The target is universal stress protein UspA from a Clostridiales bacterium.

Target sequence: MGKSHNVLICVTRQRSCERLIRVGYERSKLSGGKPYVIHVAPIGENFLGNPKEGEALDYLFDISKQVGAEMTVLRSDEVVEVLSSFSEKHGIGIMVLGEPPKSQHKSNIIERLKRKLKDVEFIVVPA

Starting nanobody, numbered sequentially along the chain: QVQLVESGGGLVQAGDSLRLSCAASGRTSNILTMAWFRQAPGKEREFVAAINVVTGRTYYADSVRGRFTISKDNAKNTVNLRMNSLKSEDTAIYYCAAQESLSTTSFRERQYYAYWGQGTQVTVSS

Predicted structure:
Amino acid sequence: MGKSHNVLICVTRQRSCERLIRVGYERSKLSGGKPYVIHVAPIGENFLGNPKEGEALDYLFDISKQVGAEMTVLRSDEVVEVLSSFSEKHGIGIMVLGEPPKSQHKSNIIERLKRKLKDVEFIVVPA
Amino acid sequence: QVQLVESGGGLVQAGDSLRLSCAASGRTSNILTMAWFRQAPGKEREFVAAINVVTGRTYYADSVRGRFTISKDNAKNTVNLRMNSLKSEDTAIYYCAAQESLSTTSFRERQYYAYWGQGTQVTVSS
């Protein structure tokens, strides 16, 4: 049983940030929990897929602040471990993610997260 | 993996200015936040200032606001703390610290900093 009402909004690309944050914020209002925004950038890749990384992070900061979400950014190739550890630390009961590309073949991040976080509700937002 | 080395400490008079530098070396590409903390005799280590190395956003403890300025030289992986209008209460060992995350709240909290320098003494005499 995951009794937490806190919502973790997992963003990857700048063009989808507002949509994901809106979904997670509306859900946090329904649950009564706190919204969190996290971006885990792969090693060697630009934050939010934007070559102007400072502008990308300022943008993410601004839209996170608008909904009262704590924002966390880091670089890691271990996305499942980072998201799982963050979720346990902050009592996350609801996780919002964008739908992964259909070309996944060996590692479905969402399936791996569901195995690790059995008491967490997942909201997968269509592309 | 990441080494931090402070320099620039010393003995100064109240009202003087001093500039501390922190050189980062090793695997610095994942460092997103750098900060200064200080510890006076008999007190806990306290936050002084932080800078996000990607956006340039800066944060200050209330006790140093308006007097201290944190800045980063991106080309040199160096973070500086310019301390103006020094007071006897600023006497402390100043520590450089770094973390691999950027968070709107964790920049103040020492437990989130994985890397620390050995510290440099600042003594302000009246």
């Amino acid at each position: 049983m995951g009794k937490s009402h806190n919502v973790l909004i997992c963003v990857t690309r700048q063009r989808s940030c507002e949509r994901l944050i809106r979904v997670g914020y509306e859900r946090s209002k329904l649950s009564g929990g706190k919204p969190y925004v996290i971006h885990v950038a792969p090693i060697g890749e630009n934050f939010l897929g934007n070559p102007k990384e400072g502008e990308a992070l300022d943008y993410l900061f601004d839209i996170s602040k608008q909904v009262g979400a704590e924002m966390t950014v880091l670089r890691s190739d271990e996305v499942v471990e980072v998201l799982s550890s963050f979720s346990e630390k902050h009592g996350i009961g609801i996780m919002v993610l964008g739908e992964p590309p259909k070309s996944q073949h060996k590692s479905n991040i969402i399936e791996r997260l569901k195995r690790k976080l059995k008491d967490v509700e997942f909201i997968v937002v269509p592309a | 993996q990441v080494q931090l080395v402070e320099s620039g400490g010393g003995l100064v008079q109240a009202g003087d200015s001093l500039r501390l530098s922190c050189a980062a070396s090793g695997r610095t590409s994942n460092i997103l936040t750098m900060a200064w903390f200080r510890q006076a005799p008999g007190k806990e280590r306290e936050f002084v200032a932080a800078i996000n190395v990607v956006t340039g956003r800066t944060y200050y403890a209330d006790s140093v606001r308006g007097r201290f300025t944190i800045s980063k030289d991106n080309a040199k992986n160096t973070v500086n703390l310019r301390m103006n209008s020094l007071k006897s209460e600023d006497t402390a060992i100043y520590y450089c610290a770094a973390q691999e995350s950027l968070s709107t709240t964790s920049f103040r909290e020492r437990q989130y900093y994985a890397y620390w320098g050995q510290g440099t003494q600042v003594t302000v005499s009246s």

Every structure and binding verdict here comes from computation rather than experiment.

## Step 1: Ser101

The change is valine in place of Ser101 in CDR3, and the binder's predicted hold on the target is tighter. Serine only grazes the target's Val73 and Leu74, and valine grazes those two plus Thr72. These light contacts explain little, though a nonpolar, strand-favoring residue may suit a position beside a target strand. Val101 joins the parent sequence, the best design so far, against which the next change is judged.

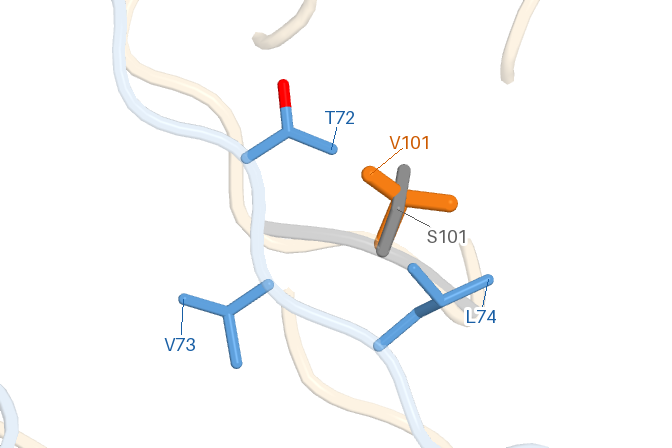
Valine in place of Ser101 near target Thr72, Val73 and Leu74, with the old side chain gray, the new one orange and target residues blue. Here and below, any dashes link polar atoms that lie close in one sampled model; some don't hold up in repeat predictions, and the text doesn't count them.

## Step 2: Ser29 and Thr55

With glutamine in place of Ser29 in CDR1 and lysine in place of Thr55 in CDR2, the modelled complex is far looser than the parent's. Position 29 loses a faint contact with target Arg75. Lys55 forms a salt bridge with target Asp58 and rests against Gly54, but gives up Leu57.

Despite some new CDR3 packing, binder Val54 comes off target Phe47 and Glu53, and binder Arg57 loses its bridge to target Asp62. The long lysine may unsettle its neighbors, but neither change is tested alone. Both are dropped.

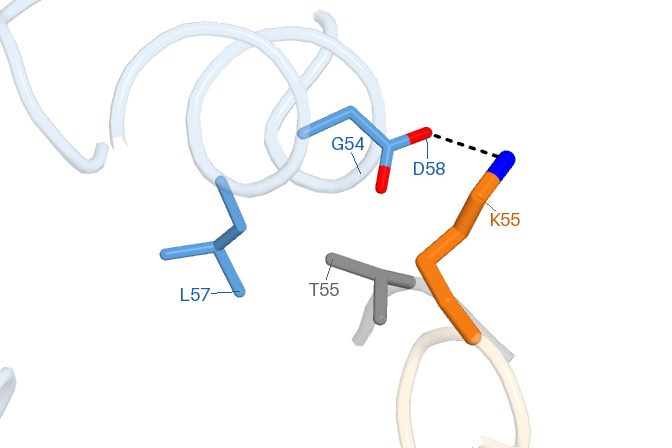
Lysine in place of Thr55, with target Gly54, Leu57 and Asp58.

## Step 3: Arg57

For lysine in place of Arg57 in CDR2, predicted affinity is lower than the parent's. Arginine bridges both Asp58 and Asp62 on a target helix while lying against Phe61. Lysine keeps only the Asp58 bridge. Positive charge alone seems insufficient, probably because arginine's broad, flat guanidinium group can span two carboxylates and also pack against a ring. Arg57 stays.

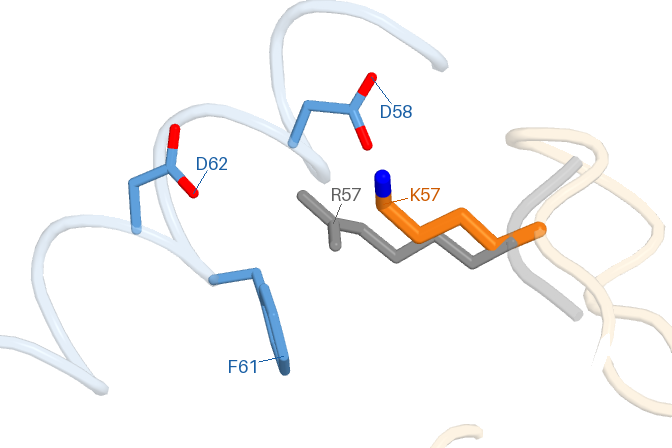
Lysine in place of Arg57, with target Asp58, Phe61 and Asp62.

## Step 4: Ser103

Given tyrosine in place of Ser103 in CDR3, the binder is expected to bind much less readily. Serine just brushes target Met71 and Thr72. Tyrosine packs against Thr72, and binder Val101 gains packing on target Leu74, so the contacts do not explain the loss. Possibly a bulky ring is hard to accommodate where the binder's backbone runs along the target strand. Ser103 stays.

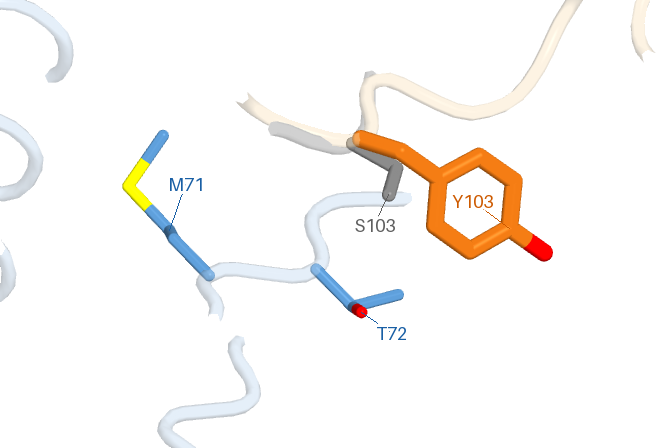
Tyrosine in place of Ser103, with target Met71 and Thr72.

## Step 5: Leu32

If the binder takes on tryptophan in place of Leu32 in CDR1, its engagement is predicted to be severely impaired. Leucine sits against the target's hydrophobic Phe47 and Val73. Tryptophan cannot be placed reliably, so there are no new contacts to interpret, although the indole may simply be too large. The parent keeps leucine.

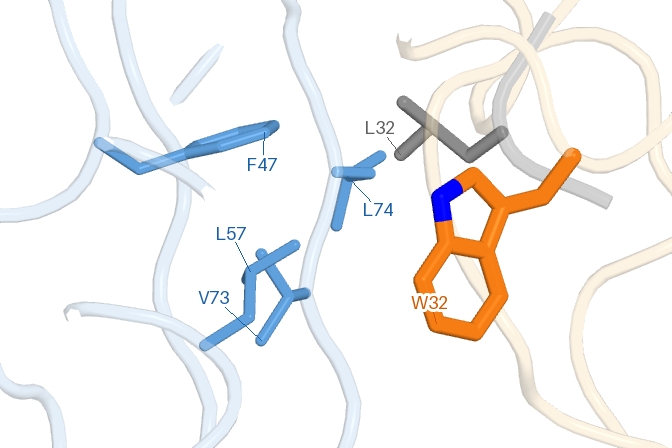
Tryptophan in place of Leu32, with target Phe47, Leu57, Val73 and Leu74.

## Step 6: Arg57

On isoleucine in place of Arg57, the computed verdict is a large loss. Short and uncharged, isoleucine hardly reaches target Asp58, forfeiting both salt bridges and the Phe61 packing. Binder Val54 also leaves target Phe47, and binder Thr55 leaves Asp58, which suggests that arginine helps seat the whole of CDR2. The change is discarded.

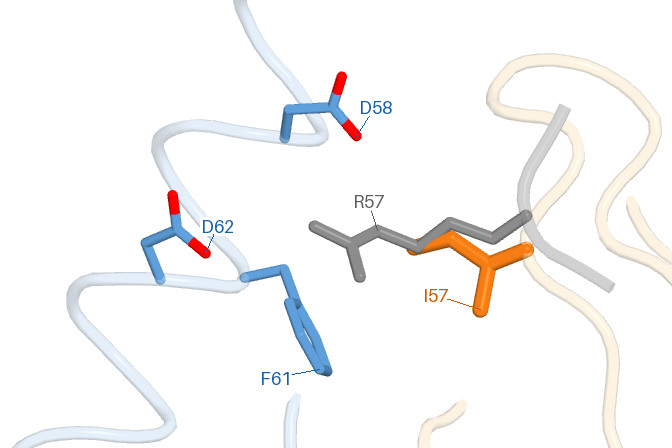
Isoleucine in place of Arg57, with target Asp58, Phe61 and Asp62.

## Step 7: Leu102

The change is glycine in place of Leu102 in CDR3, and the predicted hold is looser. In the parent, leucine packs against target Val73 and shares a backbone hydrogen bond with it. Glycine keeps only the hydrogen bond. Having no side chain also makes the backbone more flexible, which may raise the cost of pairing with the target strand. The parent sequence is unchanged.

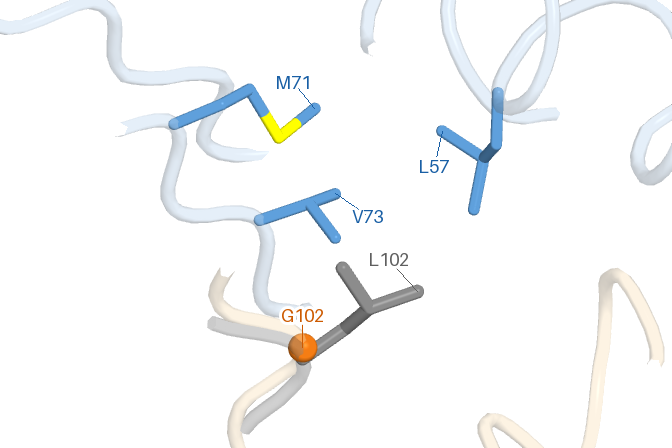
Glycine in place of Leu102, with target Leu57, Met71 and Val73.

## Step 8: Ser103

With threonine in place of Ser103, the modelled complex is less tight than the parent's. Serine's glancing contact with target Met71 and Thr72 becomes packing against Thr72. As with tyrosine, more contact brings no benefit, and even one added methyl group appears unwelcome. Serine is retained.

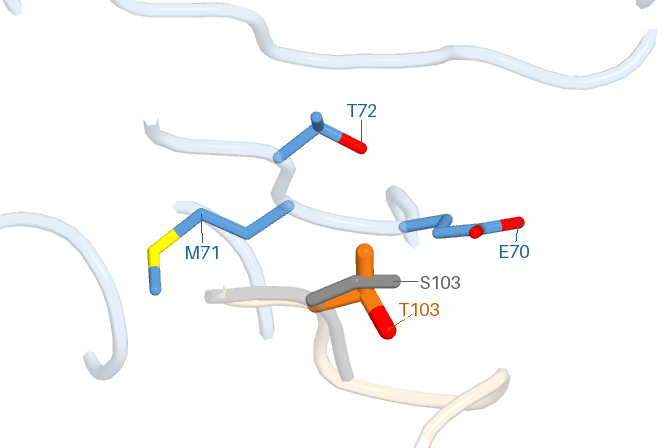
Threonine in place of Ser103, with target Glu70, Met71 and Thr72.

## Step 9: Asn30 and Val54

For glycine in place of Asn30 in CDR1 together with serine in place of Val54 in CDR2, predicted affinity is lower. Glycine loses marginal contacts with target Ile43 and Arg75. Valine packs against target Phe47, Glu53 and Leu57, whereas the small, polar serine only skims Phe47, Gly54 and Leu57. Binder Leu32 also slips off target Val73.

Lost hydrophobic packing is a plausible cause, but the two changes cannot be separated. Neither is kept.

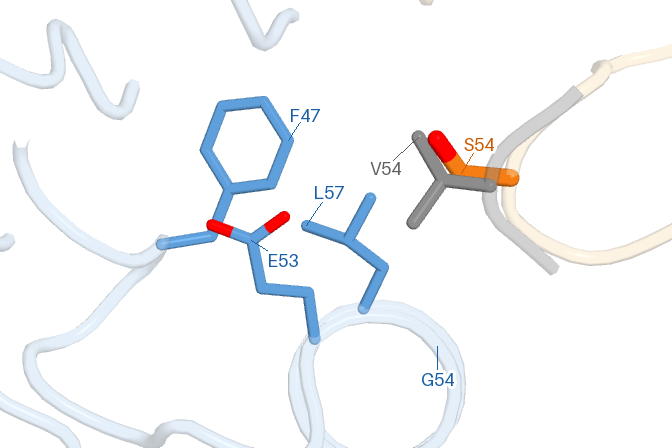
Serine in place of binder Val54, with target Phe47, Glu53, Gly54 and Leu57.

## Step 10: Arg57

Given proline in place of Arg57, the binder is expected to bind far less readily. Proline makes no lasting contact, so the salt bridges and Phe61 packing on the target helix disappear. Binder Val54 loses target Phe47 and Glu53, and binder Thr55 loses target Asp58. New CDR3 packing on target Met71 and Leu74 evidently cannot compensate, and Arg57 remains.

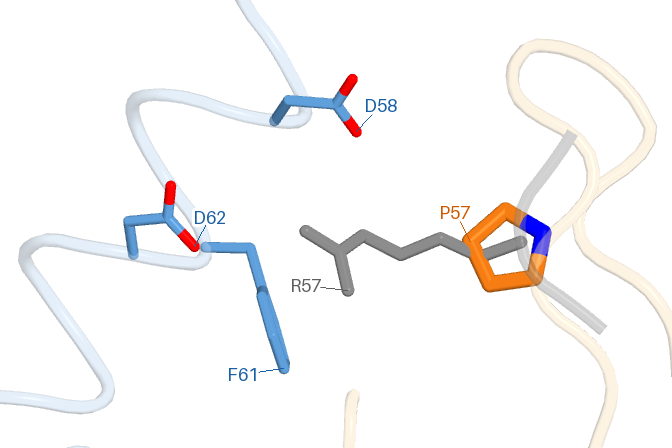
Proline in place of Arg57, with target Asp58, Phe61 and Asp62.

## Step 11: Gly56 and Leu102

If the binder takes on serine in place of Gly56 in CDR2 and isoleucine in place of Leu102, its engagement is predicted to be enhanced. Position 56 has no persistent target contact before or after. Ile102 keeps the backbone hydrogen bond to target Val73, but neither it nor binder Leu32 now packs on that residue.

The contacts do not account for the gain. Serine might stiffen CDR2, or beta-branched isoleucine might favor an extended backbone, but neither can be credited alone. Both enter the parent sequence.

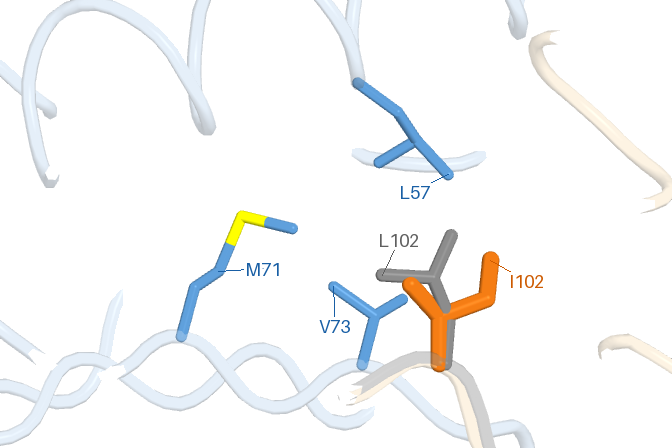
Isoleucine in place of Leu102, with target Leu57, Met71 and Val73.

## Step 12: Tyr112

On glutamate in place of Tyr112 in CDR3, the computed verdict is a gain. Tyrosine hydrogen-bonds to and packs against target Lys89 in the starting design, but only grazes it in the current parent. Glutamate forms a salt bridge with that lysine, and the charge pairing probably explains the improvement. Glu112 is carried forward.

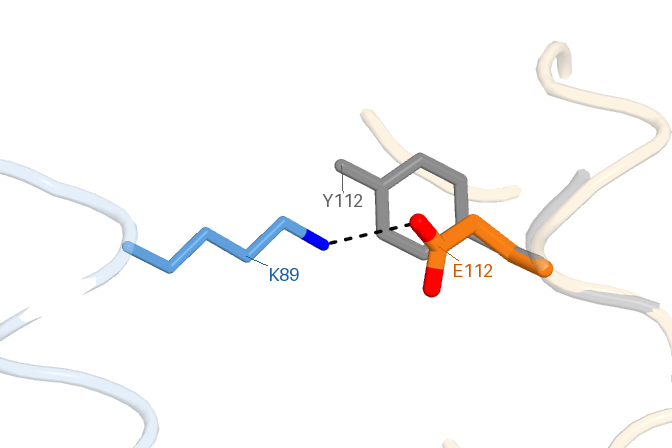
Glutamate in place of Tyr112, with target Lys89.

## Step 13: Glu100

The change is tryptophan in place of Glu100 in CDR3, and the predicted hold is looser. Both residues make only marginal contact with target Val73 and Leu74, so the interface offers no clear explanation. The cost may lie in the loop's own shape. Glu100 stays.

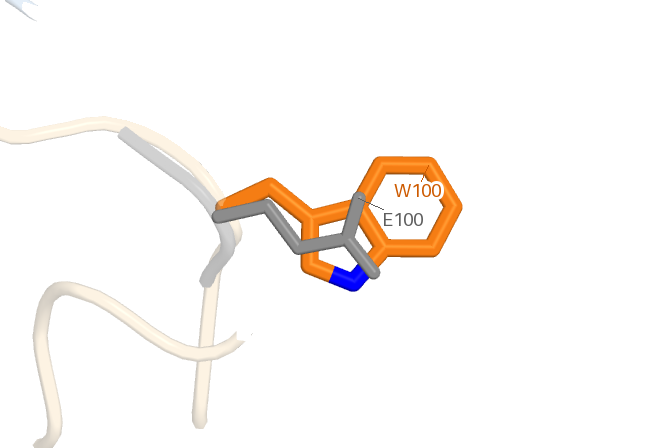
Tryptophan in place of Glu100, with no target residue near enough to draw.

## Step 14: Asn30 and Thr104

With serine in place of Asn30 and lysine in place of Thr104 in CDR3, the modelled complex is much less tight than the parent's. Position 30 loses only a light touch on target Arg75. Thr104 packs against target Phe61 and Met71, and hydrogen-bonds to the Met71 backbone through both its own backbone and its hydroxyl. Lysine retains just the Phe61 packing.

Binder Thr55 and Arg57 also lose their packing on target Asp58 and Phe61, respectively. Removing threonine is the likelier cause, though it is not isolated. Both changes are dropped.

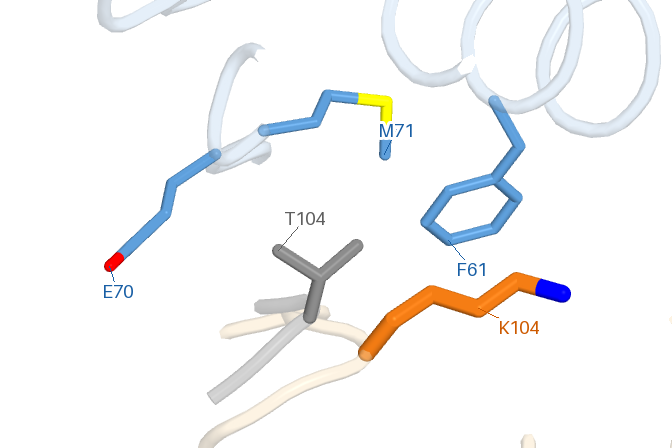
Lysine in place of Thr104, with target Phe61, Glu70 and Met71.

## Step 15: Val54 and Ser103

For threonine in place of Val54 plus isoleucine in place of Ser103, predicted affinity is far lower. Threonine, shaped much like valine, preserves the packing on target Phe47, Glu53 and Leu57. Ile103 trades serine's faint contacts for packing on target Glu70, while binder Val101 and Ile102 settle against target Leu74 and Val73.

Nothing in these contacts explains the drop. It fits the earlier results for larger residues at 103, but a hydroxyl at 54 could also be costly. Neither change is kept.

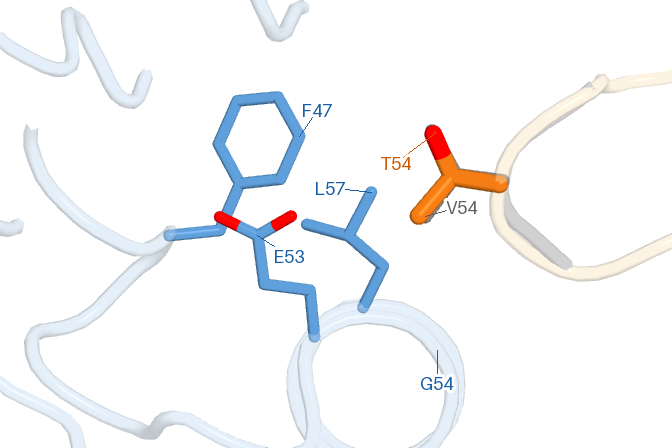
Threonine in place of binder Val54, with target Phe47, Glu53, Gly54 and Leu57.

## Step 16: Ser103

Given leucine in place of Ser103, the binder is expected to bind much less readily. Serine sits lightly by target Met71 and Thr72, while leucine's placement is too uncertain to read contacts from. The result again suggests that this position needs to be small, and serine stays.

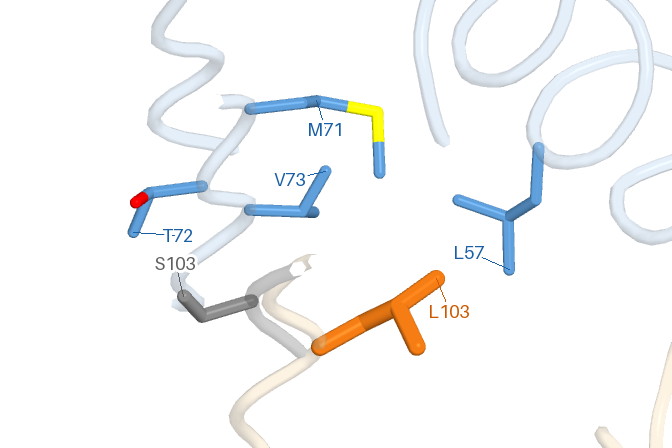
Leucine in place of Ser103, with target Leu57, Met71, Thr72 and Val73.

## Step 17: Asn30

If the binder takes on tryptophan in place of Asn30, its engagement is predicted to be roughly preserved. A slight contact with target Arg75 gives way to packing against Ile43. This position seems peripheral enough to accept bulk without profiting from it. The parent keeps asparagine.

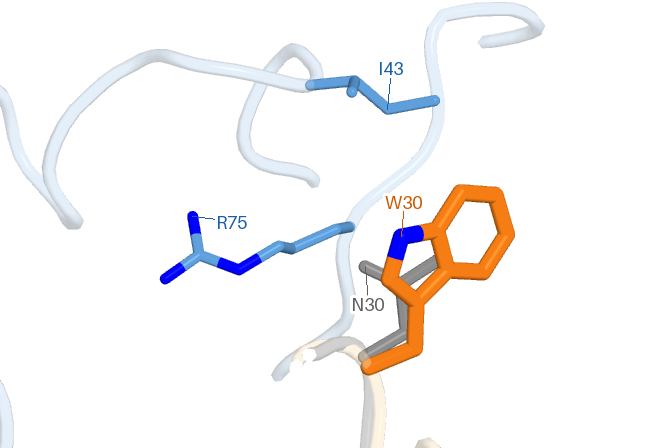
Tryptophan in place of Asn30, with target Ile43 and Arg75.

## Step 18: Leu32

On isoleucine in place of Leu32, the computed verdict is a large loss. Isoleucine keeps target Phe47 and adds Leu74, and CDR3 gains packing on target Val73 and Leu74. However, binder Thr55 comes away from target Gly54 and Asp58. Moving the side chain's branch point may shift the binder toward the strand at the helix's expense. Leu32 stays.

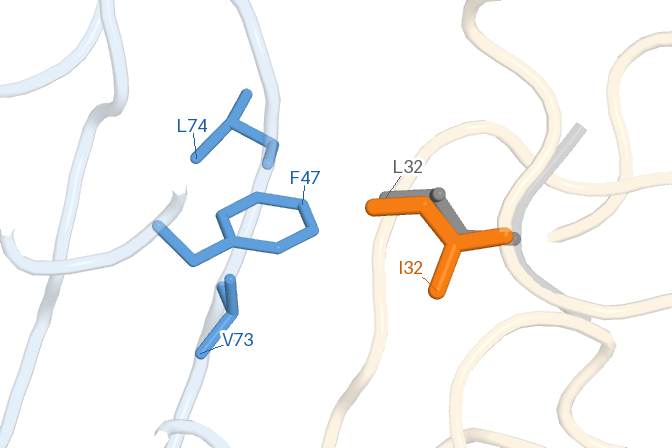
Isoleucine in place of Leu32, with target Phe47, Val73 and Leu74.

The best design overall is the one from step 12, which carries Ser56, Val101, Ile102 and Glu112. It is predicted to bind far better than the starting nanobody, and its interface is modelled with confidence.

Final sequence: QVQLVESGGGLVQAGDSLRLSCAASGRTSNILTMAWFRQAPGKEREFVAAINVVTSRTYYADSVRGRFTISKDNAKNTVNLRMNSLKSEDTAIYYCAAQEVISTTSFRERQEYAYWGQGTQVTVSS

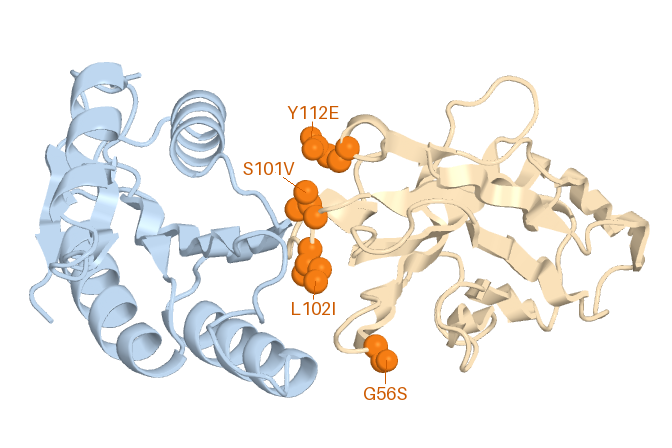
The whole final complex, with the target pale blue, the binder pale orange and side chains that differ from the start as orange spheres.

The predictions favor a binder that holds the target's helix and strand together. On the helix side, they want arginine at binder position 57 for target Asp58, Asp62 and Phe61, with compact Val54 and Thr55 covering target Leu57. Binder Leu32 joins Val54 against the target loop's Phe47.

Along the strand, they favor valine at 101, a branched aliphatic residue at 102 whose backbone pairs with target Val73, and a small serine at 103. Binder Thr104 and Thr105 supply hydrogen bonds to target Met71 and Glu70, and glutamate at 112 complements target Lys89 on another helix.

They argue against replacing binder Arg57 or Leu32, enlarging Ser103, and putting glycine at 102 or tryptophan at 100. Lysine at 55 or 104 and polar residues at 54 also look unfavorable, though these appear only in paired changes. Extra packing alone is a poor guide for this target, since several variants add it and still lose predicted affinity.